# Shaping a minibinder against a Pedobacter VRR-NUC domain-containing protein

The surface that our binder covered ran from a helix, across a short strand with exposed backbone, to neighbouring loops carrying polar and positively charged side chains. It belonged to a VRR-NUC domain-containing protein from Pedobacter.

The target sequence, possibly one domain of that protein: MREKKQSEDDFQKECVRWIELQYPKLLVHHSPNGGKRNAREALKFKKMGTRAGCPDLMIYKKSKQYAGLAIELKVGTNGTTENQDLFLAELTANGWYCIVIRKMDIFMQTVKEYMSDAI

The starting minibinder, 64 residues long: GEEALKHALKHFKALLKAAYDDKKNHPEDNKTLDGKQTFKYKVLDAKDTIKFAEKGLKRYAAAQ

Predicted starting complex, target first:
């Protein structure tokens, strides 16, 4: 029997839907970094501060132990890129809780634990 | 800083160990396609998270 496949976009939409219903006042943010760009446009955005590797979901809410929650979402066997690794590492060094998640039930558990200071 | 990365690495290695312990303690779950996928993804999540924490720690240690 074939392994079920889900697009990363579909997984992210599901995560956002749930978190907005569960925590309607929470500041949850996705910064899109994608799209086709020629060399001149890429240079422009770089000069404006666009940076590769930003995690899929940034949650700007402090907890008892952490400055914020950053979640990189993945589907299947896709790994994190070098730019994602460096971004997540720097957030971690600055007091954020950063984690990679491939399953919806783990996403829900992680957010609940973060919001209850259980992490 | 460096201490935050050390703490994170210890935490994520514990998550990886917990995934393996779950597989060992619940072998019936690993007989189904869903159970095999759940274990696979827990391991991949933990390995990716360990990877970025190790890269961060190496960069901060090299700055000394």
């Amino acid at each position: 029997m074939r392994e079920k496949k889900q697009s990363e976009d579909d997984f992210q939409k599901e995560c956002v839907r749930w978190i907005e219903l569960q925590y309607p006042k929470l500041l949850v943010h996705h910064s899109p970094n994608g799209g086709k760009r020629n060399a001149r446009e890429a240079l422009k955005f770089k000069k404006m501060g666009t940076r590769a590797g930003c995690p899929d979901l940034m949650i700007y809410k402090k907890s008892k132990q952490y400055a914020g929650l950053a979640i990189e979402l993945k589907v299947g066997t896709n790994g994190t890129t070098e730019n994602q690794d460096l971004f997540l590492a720097e957030l971690t060094a600055n007091g954020w809780y950063c984690i990679v998640i491939r399953k919806m039930d783990i996403f829900m558990q992680t957010v609940k634990e973060y919001m209850s200071d259980a992490i | 800083g460096e201490e935050a990365l050390k703490h994170a690495l210890k935490h994520f290695k514990a998550l990886l160990k917990a995934a393996y312990d779950d597989k060992k303690n619940h072998p019936e779950d690993n007989k189904t396609l869903d159970g095999k996928q759940t274990f696979k993804y827990k391991v991949l999540d933990a390995k990716d998270t360990i990877k970025f924490a190790e890269k961060g720690l190496k960069r901060y240690a090299a700055a000394q």

Every structure here was computed rather than measured, as was every gain, loss or unchanged result.

At the start, the binder's first helix lay against target A89, T92, A93 and Y97. On its second helix, D45 and D48 paired with target R102, F52 covered a largely nonpolar patch around target L88 and V100, and K51 and K55 met target D85. At each step, substitutions were made in the current lead, the best design so far, and the variant was compared with it.

## Step 1: A4Y and L44A

With A4Y and L44A, the design was predicted to bind worse. On the first helix, Y4 kept the contact with target A93 and also reached G95. On the second, A44 stayed against target R102 but no longer reached T77, and binder Y60 let go of target E90. Either loss could have mattered, and the starting design remained the current lead.

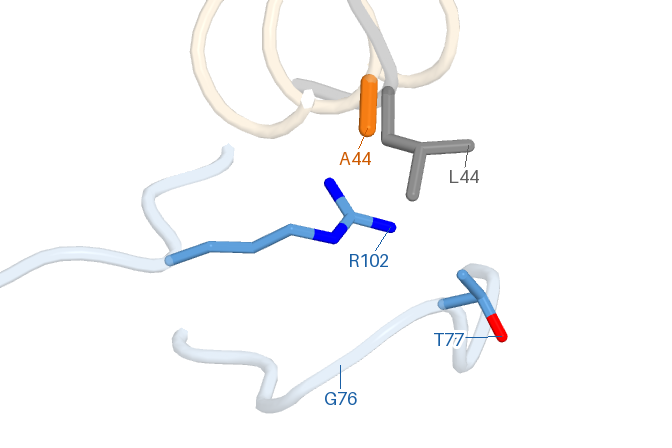
L44A beside target G76, T77 and R102, with the old side chain in gray, the new one in orange and the target's residues in blue. The close-ups each come from a single predicted structure, whose polar contacts are dashed; the description keeps to bonds found in a majority of the models.

## Step 2: Q37R, Y41T, L44F and Y60E

Q37R, Y41T, L44F and Y60E sent computed binding sharply down. Along the second helix, R37 reached target E3, T41 traded target G76 for I106, and F44 kept the leucine's contacts. E60 lost the tyrosine's hydrogen bond to target E90 and its contact with A93. Repulsion between the two glutamates was one plausible contributor.

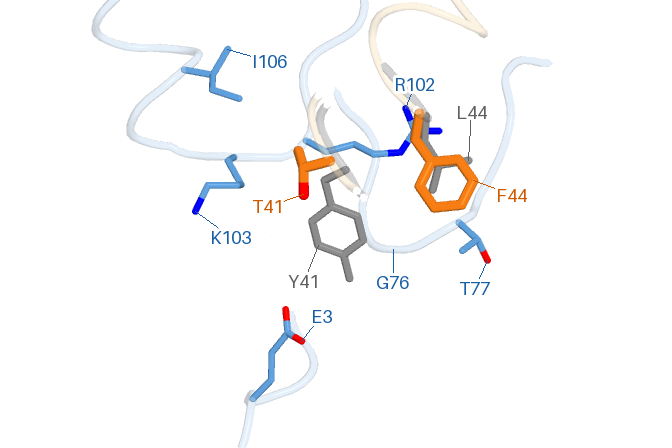
Y41T and L44F near target G76, T77, R102, K103 and I106.

## Step 3: N30H

N30H made the design more likely to bind, by the model. Neither side chain at this loop position held a steady contact with the target, so the benefit was presumably indirect. Nearby, binder D34 gained a salt bridge and T38 a hydrogen bond to target K103, although D34 also approached the like charge of target D105. The variant became the current lead.

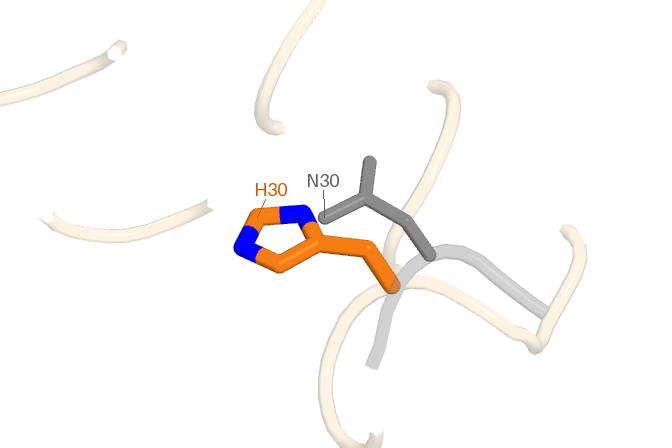
N30H, with the old binder laid onto the new pose and no target residue close enough to draw.

## Step 4: F12Y and D45N

Computed binding stayed about level with F12Y and D45N. On the first helix, Y12 exchanged contact with target I99 for a hydrogen bond to the backbone of C98. N45 gave up the salt bridge to target R102 but hydrogen-bonded to that residue and to the V100 backbone. The new bonds may have offset the lost charge pair. Neither substitution was kept.

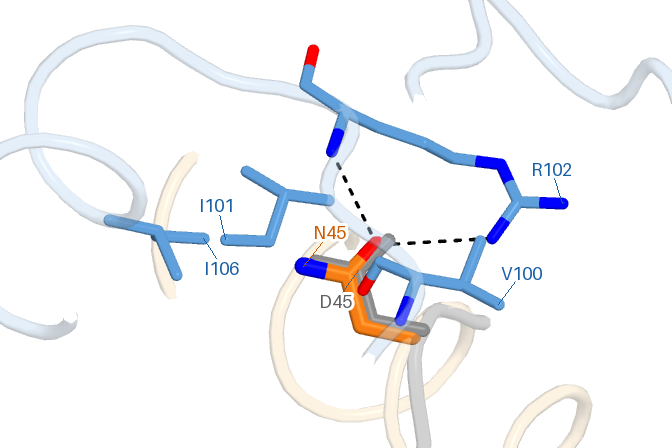
D45N with target V100, I101, R102 and I106.

## Step 5: F12L, D34K, Y41F and D45E

Together, F12L, D34K, Y41F and D45E were expected to reduce affinity greatly. L12 lost target Y97 and I99, K34 lost the salt bridge to target K103, and F41 no longer touched target G76. E45 retained its charge but rested only against target I99, abandoning the aspartate's contacts from V100 through R102. Its extra methylene may have spoiled a close fit, though any of the four substitutions could have contributed.

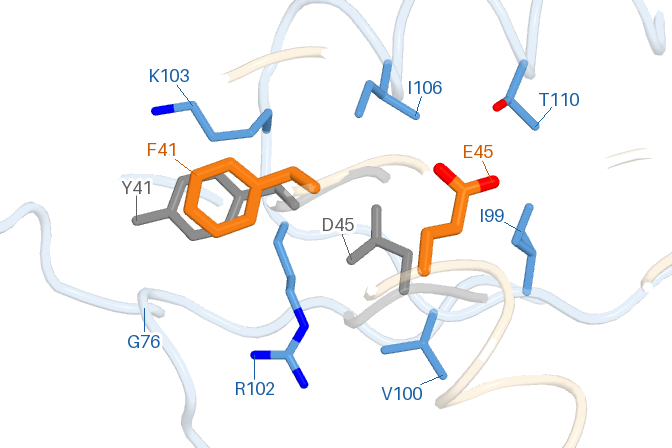
D45E and Y41F among target G76, I99, V100, R102 and K103.

## Step 6: F12W and D48N

The variant carrying F12W and D48N was less likely to bind, by the model. W12 covered target Y97 and I99, as phenylalanine had. N48 replaced a salt bridge to target R102 with a hydrogen bond and lost T80, while binder L44 and T49 each lost a hydrogen bond. The missing charge and the bulkier ring were both possible causes.

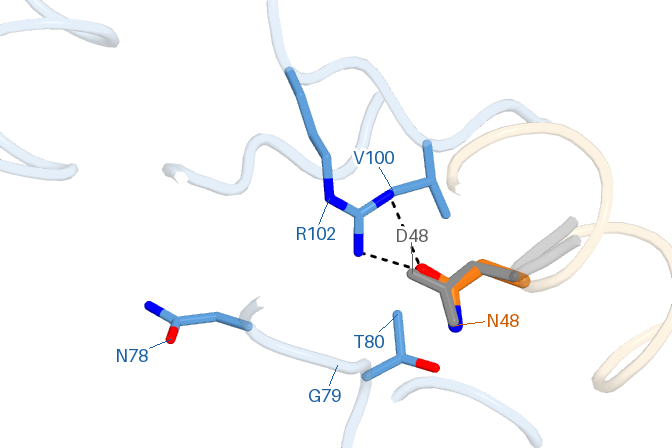
D48N beside target T80, V100 and R102.

## Step 7: F12R and Y60D

After F12R and Y60D, computed binding went down. R12 hydrogen-bonded to target Y97 and the C98 backbone but left I99, and binder H11 lost its own hydrogen bond to Y97. D60 made no steady contact where tyrosine had reached target E90 and A93. As in step 2, an acid near that glutamate looked unfavourable, although it was not tested alone.

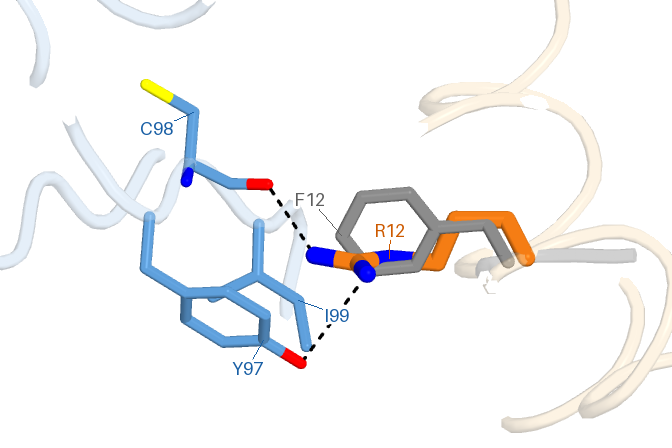
F12R against target Y97, C98 and I99.

## Step 8: G1V, D34N, K42Q and K51F

G1V, D34N, K42Q and K51F gave a design predicted to bind far worse. It could not be placed reliably on the target, so its new contacts were unknown. Previously, G1 had bonded to the backbone of target A93, D34 had paired with target K103, and K42 had touched target I106. K51 had held target T80 and D85 through hydrogen bonds and a salt bridge, which a phenyl ring could not supply.

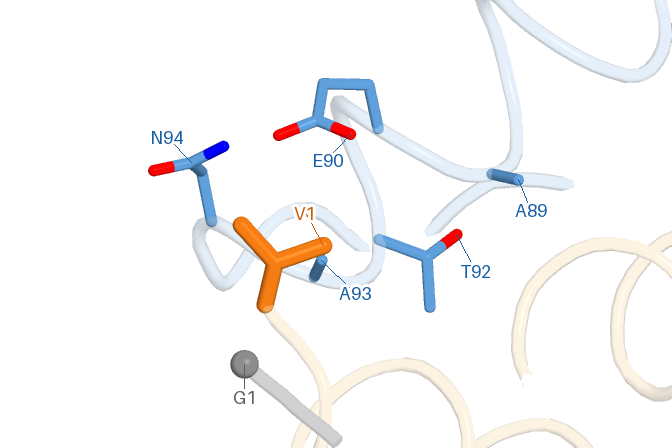
G1V near target T92, A93 and N94, with the variant laid onto the earlier design's pose.

## Step 9: R59V and Y60R

The pair R59V and Y60R was expected to enhance affinity. Near the end of the second helix, V59 only grazed target L86, where arginine had rested. R60 formed a salt bridge with target E90, replacing the tyrosine's hydrogen bond and its contact with A93. Complementary charge seemed the likeliest explanation, consistent with the poor showing of variants with acids here. Elsewhere, binder F12 slipped off target I99, and binder T49 exchanged its hydrogen bond to target V100 for packing. Both substitutions joined N30H in the current lead.

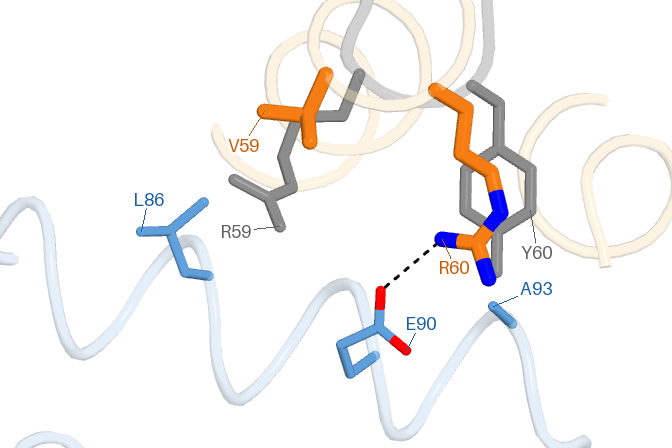
Y60R and R59V with target L86, E90 and A93.

## Step 10: F12H and V59R

With F12H and V59R, the design was predicted to bind about as well as before. Where F12 had only brushed the target strand, H12 lay against Y97 and I99 and hydrogen-bonded to the C98 backbone. R59 regained target L86, but binder T49 and K55 lost some packing as other contacts formed. Undoing R59V at no apparent cost hinted that R60 had driven the previous gain. The current lead stood.

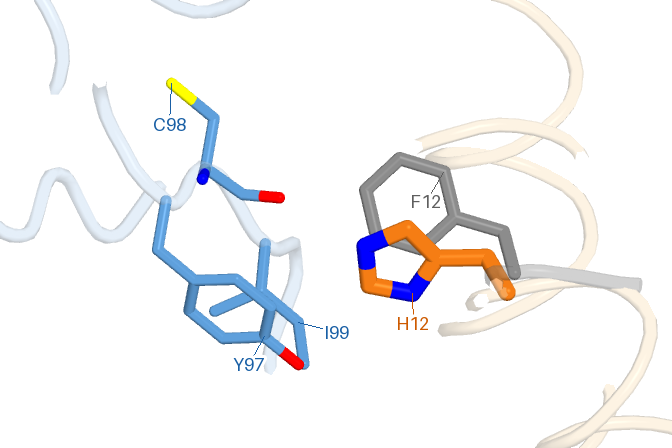
F12H beside target Y97, C98 and I99.

## Step 11: A4G, A8G, F12A and L44V

A4G, A8G, F12A and L44V left computed binding essentially unchanged. G4 loosened its contact with target A93, position 8 still skimmed target T92, and A12 had no steady partner. V44 stayed against target R102 but lost T77 and a backbone hydrogen bond. New bonds from binder H7 to target Y66 and from binder T38 to target D105 may have compensated. None of the substitutions was carried forward.

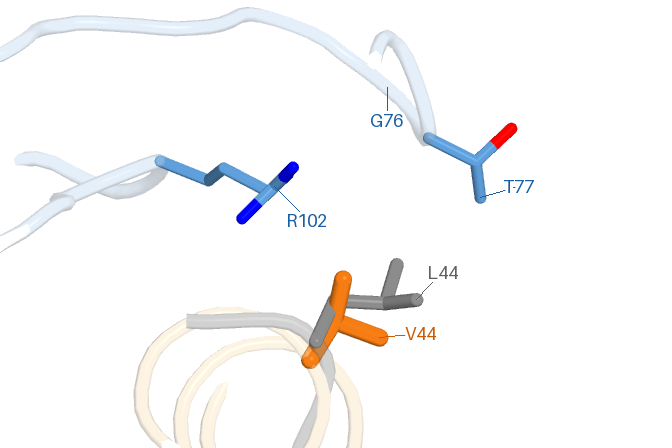
L44V near target G76, T77 and R102.

## Step 12: F12W and L15M

F12W and L15M were expected to reduce affinity. W12 made fuller contact with target Y97 and I99, whereas M15 lost the leucine's light touch on the same residues. Binder H11 and T49 also lost packing against the strand. Tryptophan had now appeared in two poorer variants, suggesting that it disturbed other contacts, though it had company each time.

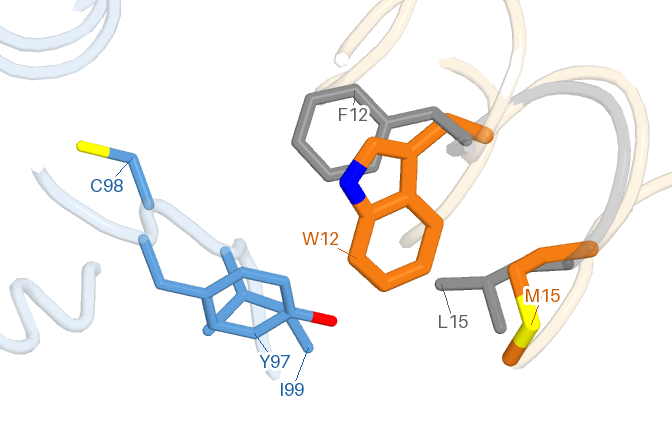
F12W and L15M along target Y97, C98 and I99.

## Step 13: F12H, G35A, T49S and V59R

With F12H, G35A, T49S and V59R, computed binding went up. H12 and R59 made the contacts seen in step 10, where they had brought no net gain, so the difference pointed to G35A, T49S or their combination with that pair. S49 hydrogen-bonded to the backbone of target V100, where threonine had leaned on I99 and V100. A35 had no steady target contact, but alanine may have stabilized the second helix better than glycine. All four entered the current lead.

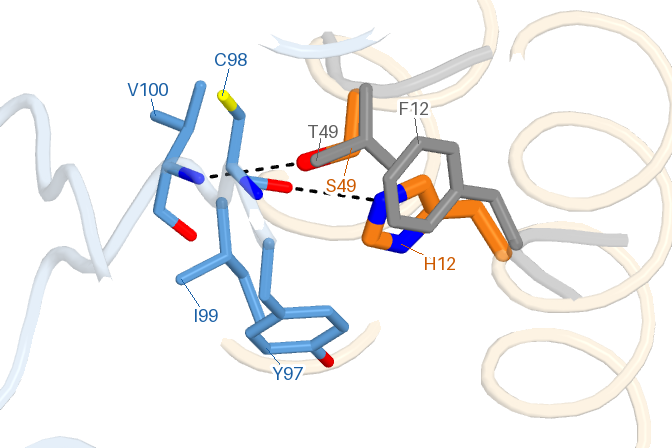
F12H and T49S along target Y97, C98, I99 and V100.

## Step 14: K42L and R59I

K42L and R59I made binding less likely, by the model. L42 touched target I106 as lysine had, while the shorter I59 scarcely reached target L86. Binder T38 also lost its contacts with target D105 and I106. Adding hydrophobic side chains had apparently loosened both ends of the second helix.

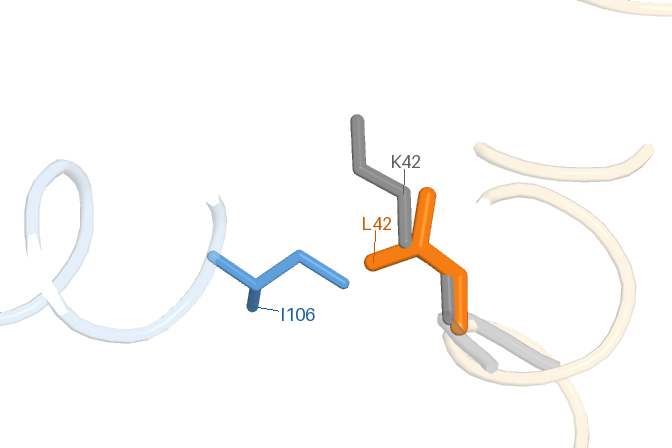
K42L next to target I106.

## Step 15: D48S

D48S alone gave a design predicted to bind worse. Serine still touched target V100 and hydrogen-bonded to R102, but the salt bridge and the contact with T80 were gone. Asparagine had lost the same interactions in step 6, which suggested that the aspartate's charge mattered here.

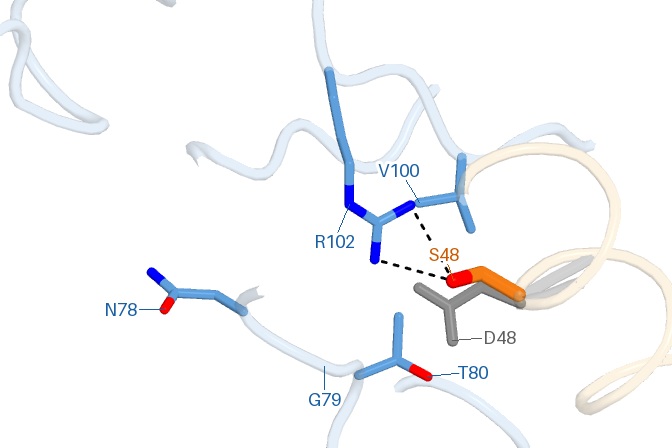
D48S with target T80, V100 and R102.

## Step 16: L15I, D48S, K51E and F52H

After L15I, D48S, K51E and F52H, computed binding fell steeply, and no dependable placement emerged. L15 had been marginal at the interface, and D48S was already unfavourable alone. In the earlier pose, K51E would have set an acid against target D85, while F52H would have put a polar ring on target L88, C98, I99 and V100. Either might have deepened the loss.

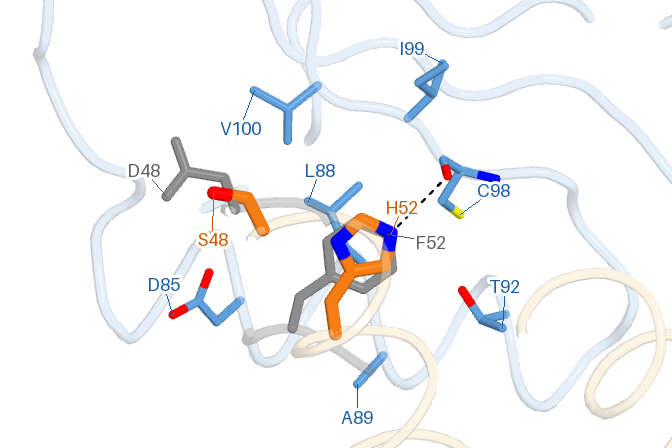
F52H and D48S with target D85, L88, C98, I99 and V100.

## Step 17: T38Y

The single substitution T38Y was expected to reduce affinity. Early in the second helix, threonine had hydrogen-bonded to target K103 and D105. Tyrosine lay against D105 and I106 but made neither bond, and binder Q37 lost target K103. The ring probably carried its hydroxyl too far out.

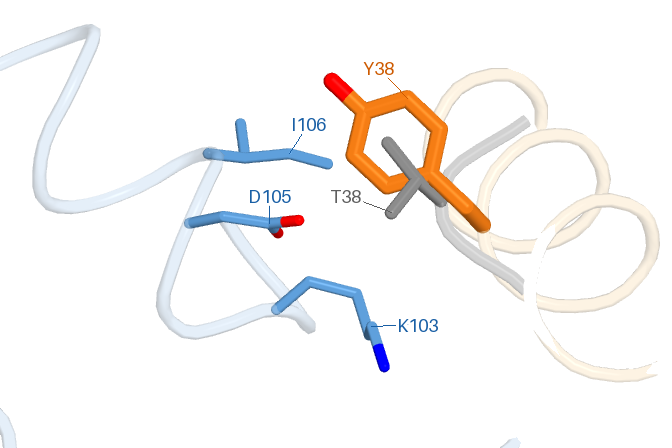
T38Y among target K103, D105 and I106.

## Step 18: Y41K

Y41K left the design about as likely to bind, by the model. Lysine lost target G76 but still lay along R102 and K103, suggesting that a long aliphatic stem could stand in for the ring. The current lead kept its tyrosine.

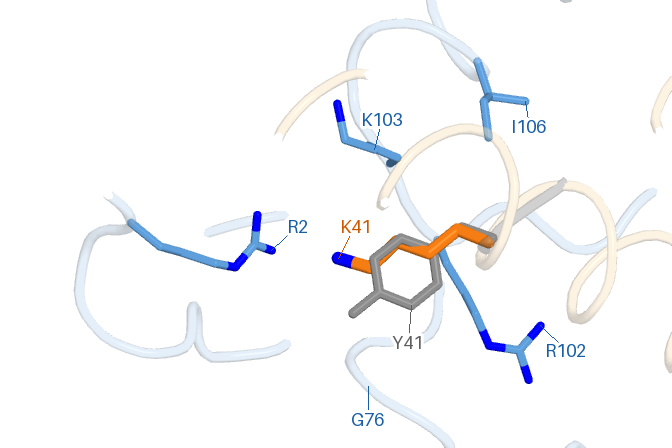
Y41K near target G76, R102 and K103.

## Step 19: G1R, A4I, D45N and R59K

With G1R, A4I, D45N and R59K, the design was predicted to bind much worse. R1 lost the backbone hydrogen bond to target A93, though I4 still touched that residue. N45 kept hydrogen bonds to target R102 without the salt bridge, and K59 hardly reached target L86. Since D45N had been tolerated alongside F12Y, several losses may have accumulated, but the contacts did not fully explain so large a drop.

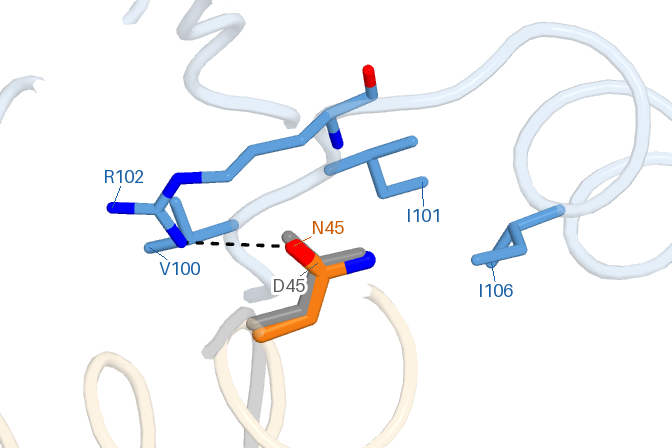
D45N beside target V100, I101, R102 and I106.

## The design with F12H, N30H, G35A, T49S and Y60R

The best design came from step 13 and was predicted to bind far better than the start. It carried five substitutions, position 59 having returned to arginine.

Its sequence: GEEALKHALKHHKALLKAAYDDKKNHPEDHKTLDAKQTFKYKVLDAKDSIKFAEKGLKRRAAAQ

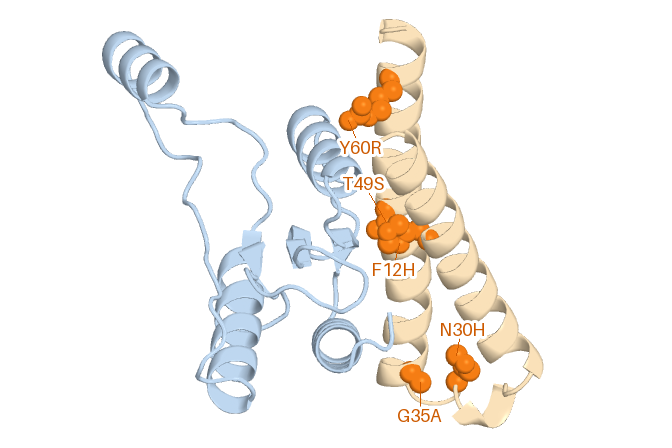
The whole final complex, with the target in pale blue, the binder in pale orange and the side chains that differ from the start as orange spheres.

## What this target wanted from a binder

The predictions favoured a second helix whose charges complemented the target: aspartates at binder positions 45 and 48 around target R102, lysines at 51 and 55 near target D85 and E82, and arginine at 60 opposite target E90. The evidence was most direct for D48, while asparagine at 45 was tolerated in one combination. Between these charged regions, binder F52 covered the nonpolar patch, although it was never changed alone.

Small hydroxyl side chains suited the close approaches, with binder T38 bonding to target K103 and D105, and binder S49 to the strand's backbone. Binder H12 also bonded to that backbone, but its position accepted several side chains, and position 41 accepted lysine. Away from the interface, the model favoured H30 and possibly A35.

The predictions argued against serine at binder position 48 and tyrosine at 38. With less certainty, because these came in combinations, they also argued against acids at 51 or 60, glutamate at 45, tryptophan at 12 and a polar replacement for F52.